Substitutions in an antibody Fv modelled against a Clostridium four-helix bundle protein

The target was a four-helix bundle protein from Clostridium, and the sequence used may represent a single domain of it. The site was a largely helical surface on which a few hydrophobic side chains lay among many charged and polar ones. The binder was an antibody Fv of 220 residues. All structures and effects described here were predicted by a structural model, and none was verified by measurement.

Target sequence: MNTYENISYKNFRKKYAYQRAMEVIKAMVDLIGTIDSFEKSKFFNKSIKIAVELAQGEGNILTVNGKDYHYRRALMYTIQLKKAIEDKLDIGELKESDVTRIILENLQEVIILTRSYRKALREKNIIEEIGEK

Starting design: VH: DVQLQESGPSLVKPSQTLSLTCSVTGDSVSNFFWSWIRKFPGNRLEYMGYVFEKYGTDYNPSLKSRISITRDTSKNQYYLDLNSVTTEDTATYYCANLFLTYWGQGTLVTVSA VL: DIVLTQSPATLSVTPGNSVSLSCRASQSIGYALHWYQQKSHESPRLLIKYASRRMSGIPSRFRGRGRGTRFRLSINSVETEDFGMYFCQQNLEDLSTFGGGTKLEIK

Computed backbone of the complex, before any changes:
Amino acid sequence: MNTYENISYKNFRKKYAYQRAMEVIKAMVDLIGTIDSFEKSKFFNKSIKIAVELAQGEGNILTVNGKDYHYRRALMYTIQLKKAIEDKLDIGELKESDVTRIILENLQEVIILTRSYRKALREKNIIEEIGEK
Amino acid sequence: DVQLQESGPSLVKPSQTLSLTCSVTGDSVSNFFWSWIRKFPGNRLEYMGYVFEKYGTDYNPSLKSRISITRDTSKNQYYLDLNSVTTEDTATYYCANLFLTYWGQGTLVTVSA
Amino acid sequence: DIVLTQSPATLSVTPGNSVSLSCRASQSIGYALHWYQQKSHESPRLLIKYASRRMSGIPSRFRGRGRGTRFRLSINSVETEDFGMYFCQQNLEDLSTFGGGTKLEIK
Repeated sequence: MNTYENISYKNFRKKYAYQRAMEVIKAMVDLIGTIDSFEKSKFFNKSIKIAVELAQGEGNILTVNGKDYHYRRALMYTIQLKKAIEDKLDIGELKESDVTRIILENLQEVIILTRSYRKALREKNIIEEIGEK
Repeated sequence: DVQLQESGPSLVKPSQTLSLTCSVTGDSVSNFFWSWIRKFPGNRLEYMGYVFEKYGTDYNPSLKSRISITRDTSKNQYYLDLNSVTTEDTATYYCANLFLTYWGQGTLVTVSA
Repeated sequence: DIVLTQSPATLSVTPGNSVSLSCRASQSIGYALHWYQQKSHESPRLLIKYASRRMSGIPSRFRGRGRGTRFRLSINSVETEDFGMYFCQQNLEDLSTFGGGTKLEIK
């Protein structure tokens, strides 16, 4: 029971940002069906990259710096995709809809969770370096 | 559903430490980020900070030298410690999750001699 | 720091009439603006997330609009249960900030 709870707990904890990245991918399928350009692949590919980097940051063998590398990249892709969508909404190339709102909500929550995760990793690294004595 | 409940003293003397407990049911305290918010007598709300895991905290800069938010996974609780309180710390204190979708009932803490 | 300015500070309305509450951000926050209701002796309740998404169980007379720096909460045909404080909150930054609130009271 403890082993199952530990596995479930770790998977659940690691899934919060990943779940939001998966919601972006699902909604992106609906969004790109309304876009007729090369940008369909850019938006979709960026949404996949976010999920991949979050998943790779959860690797059990990574150091704190290795985990942070992947979370930094996930954050970078998330900010870029969010801005690209917002820019197109601003100039009218995308219309506001429930789909674009779902995407932007989940992207914002990926940003919040990933930034906070990176802060926790850096604080852990600093504290463990001091406490090595 | 997630439920949160604050507990602790209703009266604290100036210069002492204000210590509150939030009991969480319906989710594990180790699964997410957990916050403290307070409402002053003028209806002004202030986000105080959050805790995530052992090392993942972020605090309001105005409180950073006095605040500590910690957790106990075995009791499924998290805590607020606010040091060196003054009467200006009199407020209703709320626990909540990071996204502020679940709130406790609130507890009024008065700082008075 | 992102400052949220709510207006008016107090809004008196006769039940049945409609109102609009304003929240202005000091810089663009996209859609990262949320509305809370707080009645006397209760904790805040999230009404609308991300400018326009009503939470489950919130009556359709509540509507949120806005993007960037200007946001509004509309309440069509105010009911007696709607009186209380309304706060806006931003979560663009790691540490949220709140507006000063609008008190909705009976005229």

Residues are numbered sequentially along each chain, not by an antibody numbering scheme. Binder residues carry the prefix VH or VL, and residues without a prefix belong to the target. In the starting model, VH lay against the stretch from Glu109 to Ile127 and also reached Phe12, Arg13 and Tyr16. VL covered the adjoining surface, from Asp90 to Ile112. Each mutant was made from the best design so far, initially the starting design, and compared with it.

Once VH Asp58Tyr and VH Leu98Ile were introduced, the predicted interaction with the target persisted essentially unaltered. In CDR-H2, VH Asp58 had rested against Lys119 and formed a salt bridge with it, whereas the neutral tyrosine only grazed that lysine. In CDR-H3, VH Ile98 settled against Ile112, which the leucine had scarcely reached. Elsewhere, VL Lys49 gained a salt bridge to Glu105, and the VL Leu92 backbone a hydrogen bond to Arg115. The gains and the loss may have offset each other, and neither substitution was retained.

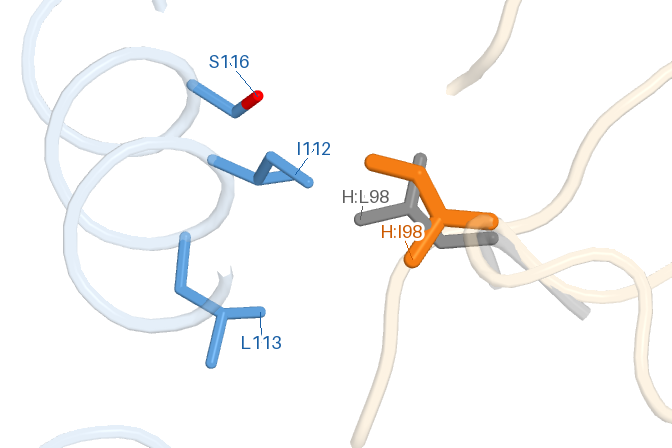
VH Leu98Ile beside target Ile112, Leu113 and Ser116, with the old side chain in gray, the new one in orange and target residues in blue. Only one of the repeated predictions is pictured each time, with dashes for its possible hydrogen bonds; the description keeps to bonds found in a majority of the models.

For VH Tyr50Phe together with VL Ser52Lys, the computed verdict on binding was neutral. Removing the hydroxyl from VH Tyr50 in CDR-H2 cost a hydrogen bond to Ser116, although the ring stayed against that residue. In CDR-L2, VL Ser52 had been hydrogen-bonded to Arg101. The lysine formed a salt bridge with Glu96 instead, but also pressed its positive charge close to Arg101, which plausibly cancelled the benefit. VH Glu53 gained a salt bridge to Lys15, while VH contacts with Phe12, Arg13 and Leu113 thinned. The pair was not kept.

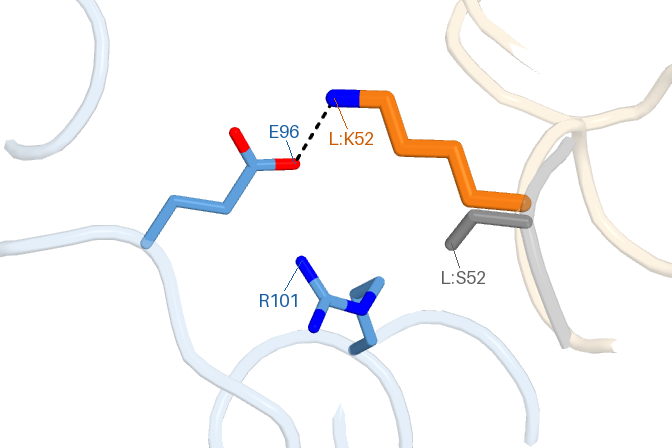
VL Ser52Lys with target Glu96 and Arg101.

Introducing VH Phe99Trp and VL Leu92Asp decreased the predicted affinity. The tryptophan in CDR-H3 met the same residues as the phenylalanine, Glu109, Ile112 and Leu113, so its extra bulk brought no new partner. In CDR-L3, the backbone hydrogen bond from VL Leu92 to Gln108 disappeared, and the aspartate made only glancing contact with Lys82, Gln108 and Arg115. VH Phe32 also lost contact with Leu113. Either substitution could have been responsible, and both were discarded.

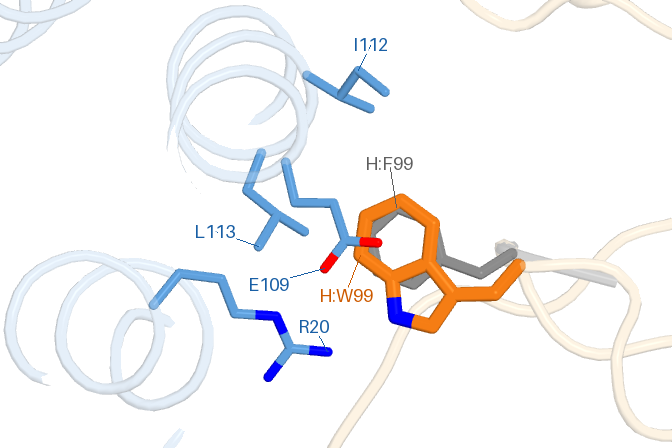
VH Phe99Trp among target Arg20, Glu109, Ile112 and Leu113.

With VH Tyr55Gln and VL Tyr50Leu applied, modelled binding was greatly reduced. VH Tyr55 in CDR-H2 had lain across Glu123, Lys124 and Ile127. VL Tyr50 in CDR-L2 had covered Glu105, Gln108 and Glu109 and hydrogen-bonded to Glu109, a combination of flat surface and polar tip that leucine cannot supply. The mutant could not be placed reliably on the target, so its contacts were unknown and the loss could not be assigned to either position. Both tyrosines stayed.

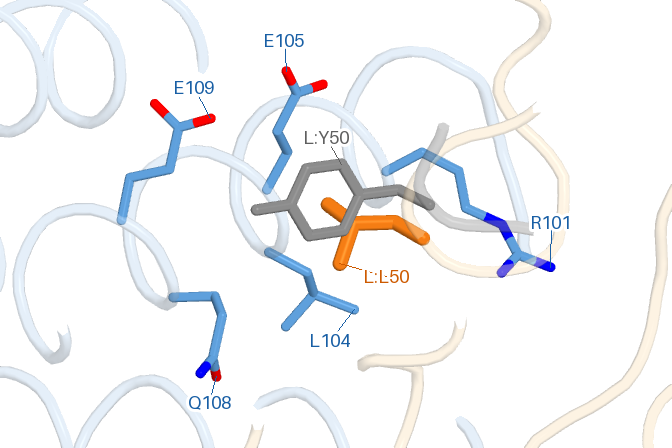
VL Tyr50Leu near target Leu104, Glu105, Gln108 and Glu109.

According to the prediction, VH Ser30Asn bound about as well as the best design so far. The serine in CDR-H1 had only brushed Arg13, and the asparagine found no lasting partner. An exchange between small polar residues at the rim presumably had little to alter, and it was not adopted.

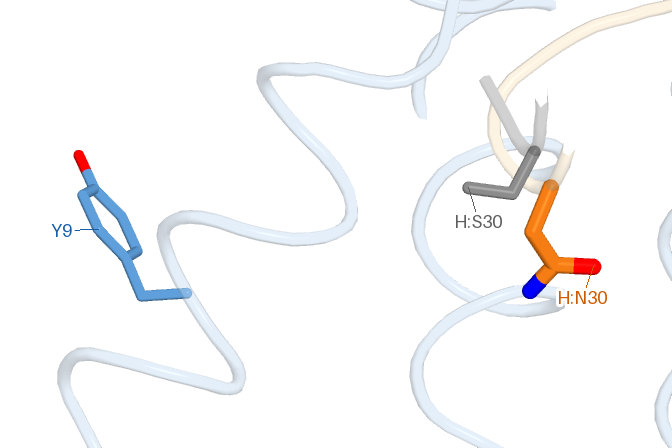
VH Ser30Asn with target Tyr9.

The model's reading of VH Phe99Glu with VL Asn91His was a probable loss in affinity. The glutamate gave up the ring's contacts with Ile112 and Leu113 and put a negative charge near Glu109, where repulsion would be expected. In CDR-L3, VL His91 still touched Ile112 but lacked the backbone hydrogen bond that the asparagine had made to Gln108. A new salt bridge between VL Glu93 and Arg115 evidently did not compensate. The chemistry cast suspicion on the glutamate, although the two effects were not separated, and the pair was dropped.

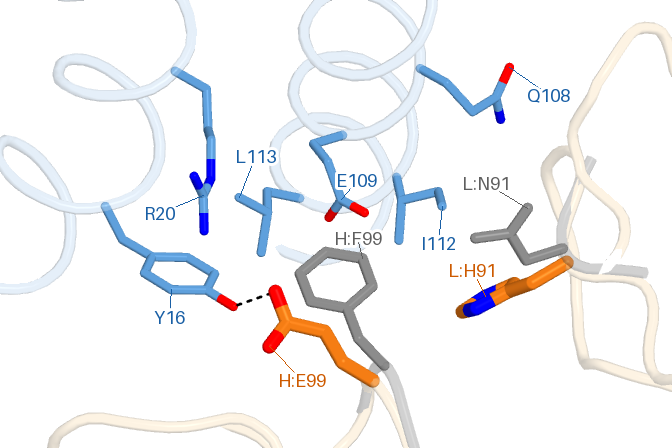
VH Phe99Glu and VL Asn91His with target Gln108, Glu109, Ile112 and Leu113.

Once VH Tyr55Asn was introduced alone, the modelled interaction remained much as before. The shorter side chain kept contact with Glu123 and Ile127 but no longer reached Lys124, and VH Asn31 lost contact with Phe12. An aromatic ring therefore seemed dispensable here, which made VL Tyr50Leu the likelier cause of the earlier loss, although glutamine need not behave like asparagine. The starting design remained the best design so far.

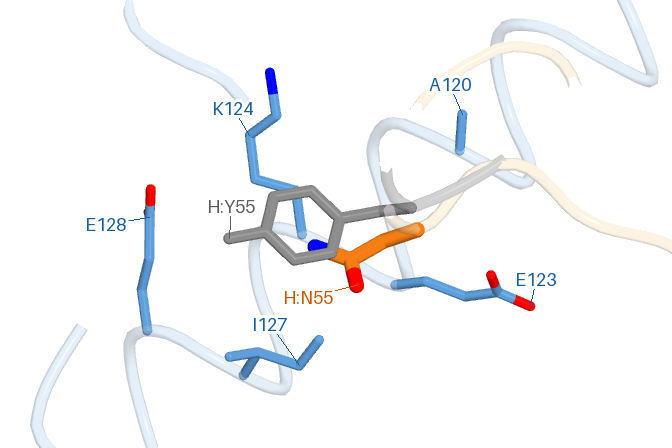
VH Tyr55Asn beside target Glu123, Lys124 and Ile127.

For VH Phe99Tyr, the predicted verdict was strongly unfavorable. The only addition was a hydroxyl on the ring that had lain against Glu109, Ile112 and Leu113, yet no dependable complex was obtained. One possible explanation is that this position had neither room nor a suitable partner for a polar tip. That would fit the poorer mutants containing tryptophan or glutamate, but there were no contacts to confirm it. Phenylalanine was retained.

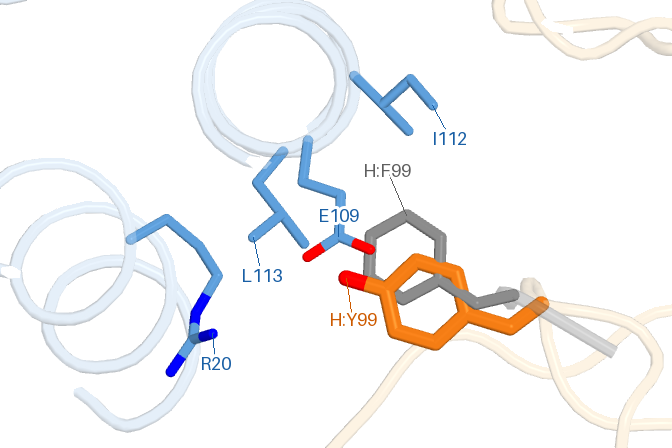
VH Phe99Tyr among target Arg20, Glu109, Ile112 and Leu113.

Introducing VH Asp58Leu and VL Asp94Gln sharply decreased the computed affinity. VH Asp58 had paired with Lys119, while VL Asp94 in CDR-L3 had been in marginal contact with Arg115. Both negative charges were thus removed from a basic patch, and the mutant had no trustworthy placement. Loss of the Lys119 salt bridge alone seemed an insufficient explanation, because the mutant with VH Tyr58 had tolerated it. Neither substitution was carried forward.

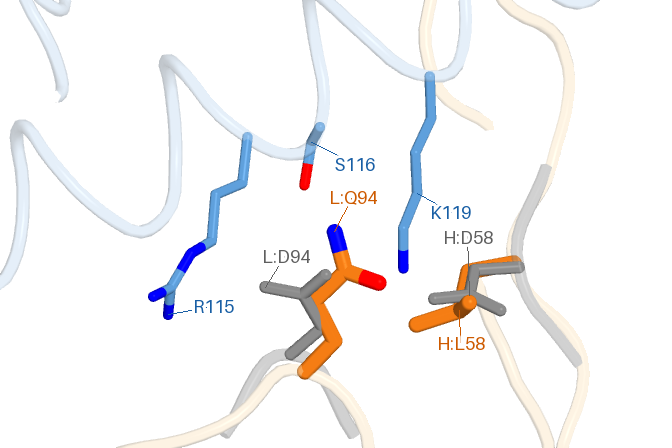
VL Asp94Gln and VH Asp58Leu, laid onto the earlier design's pose, with target Arg115, Ser116 and Lys119.

With VL Tyr31Lys applied, binding was predicted to be severely reduced. The tyrosine in CDR-L1 had hydrogen-bonded to Glu96 and rested on Leu104. Lysine might in principle pair with Glu96, but it offers no ring to cover the leucine and would bring a positive charge into the neighborhood of Arg101. These reasons remained inferences, since the model could not settle on a bound arrangement. The substitution was rejected.

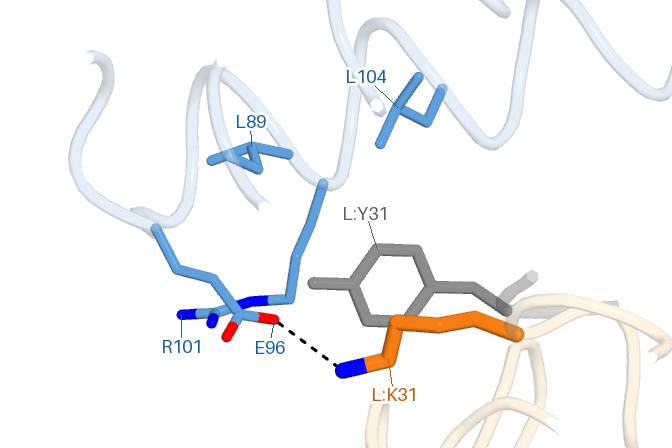
VL Tyr31Lys near target Leu89, Glu96, Arg101 and Leu104.

According to the prediction, VL Asp94Asn bound better than the best design so far. Whereas the aspartate had hardly engaged Arg115, the asparagine nestled against Ile112 and Arg115 and hydrogen-bonded to both Ser116 and the Ile112 backbone. Its neutral amide can donate hydrogen bonds, as a carboxylate cannot, and is easier to bury, which probably explains the closer fit. Glutamine has the same amide on a longer arm, so length may matter, although it had been tested only alongside VH Asp58Leu. The VL Leu92 backbone also gained a hydrogen bond to Arg115, and VL Lys49 a salt bridge to Glu105. This mutant became the best design so far.

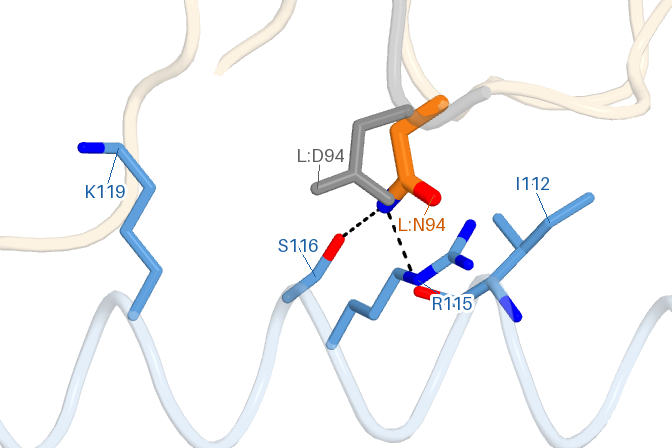
VL Asp94Asn with target Ile112, Arg115, Ser116 and Lys119.

On this new background, VL Arg53His with VL Leu92Tyr was read by the model as a probable loss in affinity. In CDR-L2, the histidine touched and hydrogen-bonded to Glu105 but, being largely uncharged, did not replace the arginine's salt bridge. VL Tyr92 preserved the backbone hydrogen bond to Gln108 and lost the one to Arg115. VL Ala32 gained contact with Gln108, while VL Lys49 no longer lay against Glu105. Either weakened polar interaction could have contributed, and the pair was set aside.

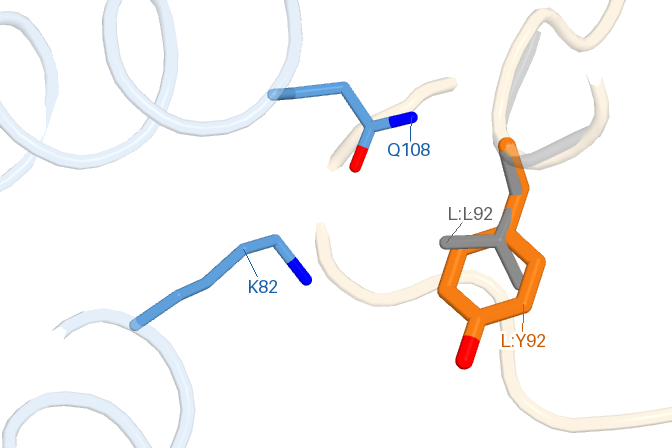
VL Leu92Tyr with target Lys82 and Gln108.

Once VH Ser30Glu and VH Asp58Ile were introduced, the predicted interaction weakened drastically, and no credible complex emerged. In the parent, VH Ser30 had no stable target contact, and VH Asp58 lay against Lys119, by then without a salt bridge. These modest contacts did not explain so large a loss. Both mutants with a branched aliphatic residue at VH position 58 had fared very poorly, hinting at a poor match for the surroundings of Lys119, but each carried a second substitution. This pair was also discarded.

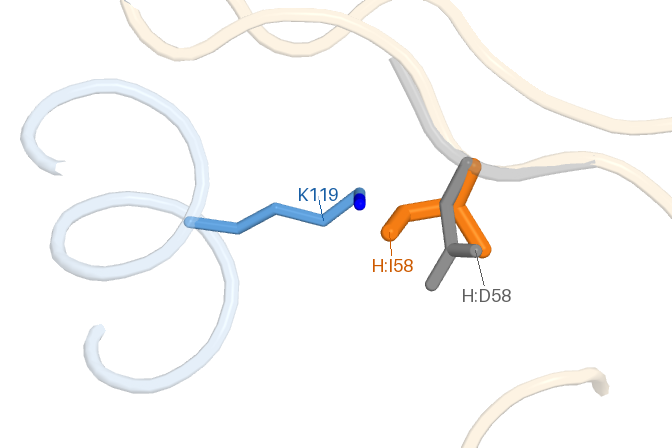
VH Asp58Ile, laid onto the earlier design's pose, with target Lys119.

For VH Phe32Gly combined with VH Tyr55Asn, the computed verdict was favorable. In CDR-H1, VH Phe32 had rested on Tyr16. Glycine almost vacated that contact, and the neighboring VH Phe33 took it up. VH Asn55 kept only Ile127 among the tyrosine's partners, and VH Glu53 switched its salt bridge from Arg13 to Lys124. VL Arg53 also lay closer against Glu105. Removing the two rings may have let the loops reseat. VH Tyr55Asn had been neutral alone, which suggested a role for the glycine or the combination, although that test preceded VL Asp94Asn. Both substitutions joined VL Asp94Asn in the best design so far.

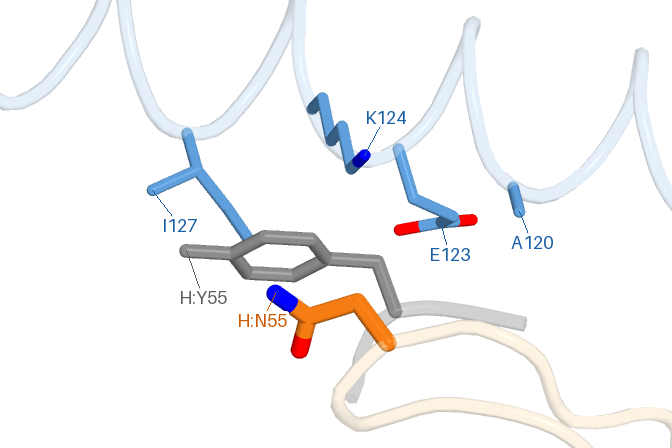
VH Tyr55Asn beside target Ala120, Glu123, Lys124 and Ile127.

Introducing VL Ser52Asp and VL Arg53Gly greatly decreased the predicted affinity. The aspartate formed a salt bridge with Arg101, which the serine by then only skimmed. The glycine, however, abandoned the arginine's close contact and salt bridge with Glu105. Farther away, VH Phe33 lost Ser116, and VH Glu53 left Lys124 for a position near Lys15 and the like-charged Glu58. Together with the histidine mutant, this suggested that the charge pair with Glu105 mattered, though neither mutant isolated it. The substitutions were not kept.

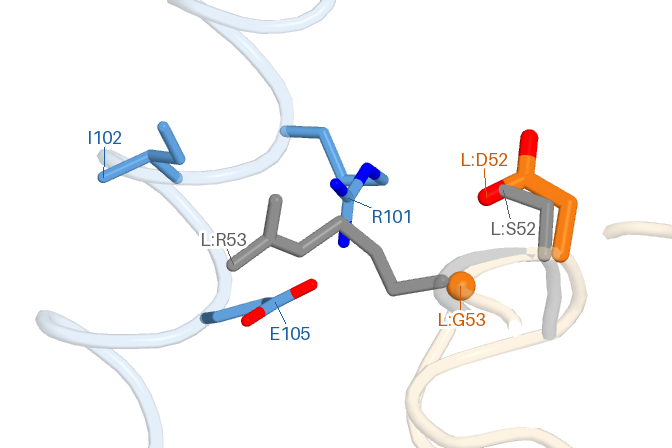
VL Arg53Gly and VL Ser52Asp with target Arg101, Ile102 and Glu105.

The best design overall carried VL Asp94Asn, VH Phe32Gly and VH Tyr55Asn. It was predicted to bind far better than the starting design, and its interface was modelled with confidence.

Final design: VH: DVQLQESGPSLVKPSQTLSLTCSVTGDSVSNGFWSWIRKFPGNRLEYMGYVFEKNGTDYNPSLKSRISITRDTSKNQYYLDLNSVTTEDTATYYCANLFLTYWGQGTLVTVSA VL: DIVLTQSPATLSVTPGNSVSLSCRASQSIGYALHWYQQKSHESPRLLIKYASRRMSGIPSRFRGRGRGTRFRLSINSVETEDFGMYFCQQNLENLSTFGGGTKLEIK

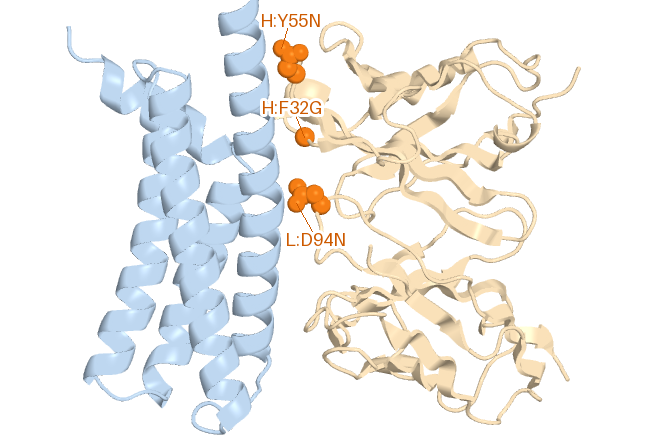
The whole final complex, with the target in pale blue, the binder in pale orange and side chains that differ from the start as orange spheres.

Overall, the predictions favored aromatic cover along the helical face of this target, supported by well-placed polar groups. The surface formed by Glu109, Ile112 and Leu113 was best served by phenylalanine at VH position 99. VH Phe33 and VH Phe52 extended the cover over Tyr16, Ser116, Tyr117 and Ala120. Tyrosine suited places offering both a surface and a hydrogen-bond partner: VL Tyr31 at Leu104 and Glu96, VL Tyr50 at Gln108 and Glu109, and, less critically, VH Tyr50 at Ser116. A short neutral amide was preferred at VL position 94, against Ile112, Arg115 and Ser116, beside the backbone hydrogen bonds of VL Asn91 and VL Leu92. Complementary charges completed the interface, with VL Arg53 at Glu105, VL Arg67 at Asp90 and VH Glu53 at Lys124. Small residues were favored together at VH positions 32 and 55.

The predictions argued most directly against tyrosine at VH position 99 and lysine at VL position 31. Evidence from paired substitutions also disfavored tryptophan or glutamate at VH position 99, leucine or isoleucine at VH position 58, and replacement of VL Tyr50, VL Asn91, VL Leu92 or VL Arg53. A new salt bridge was no assurance of better predicted binding when established contacts were lost along with it.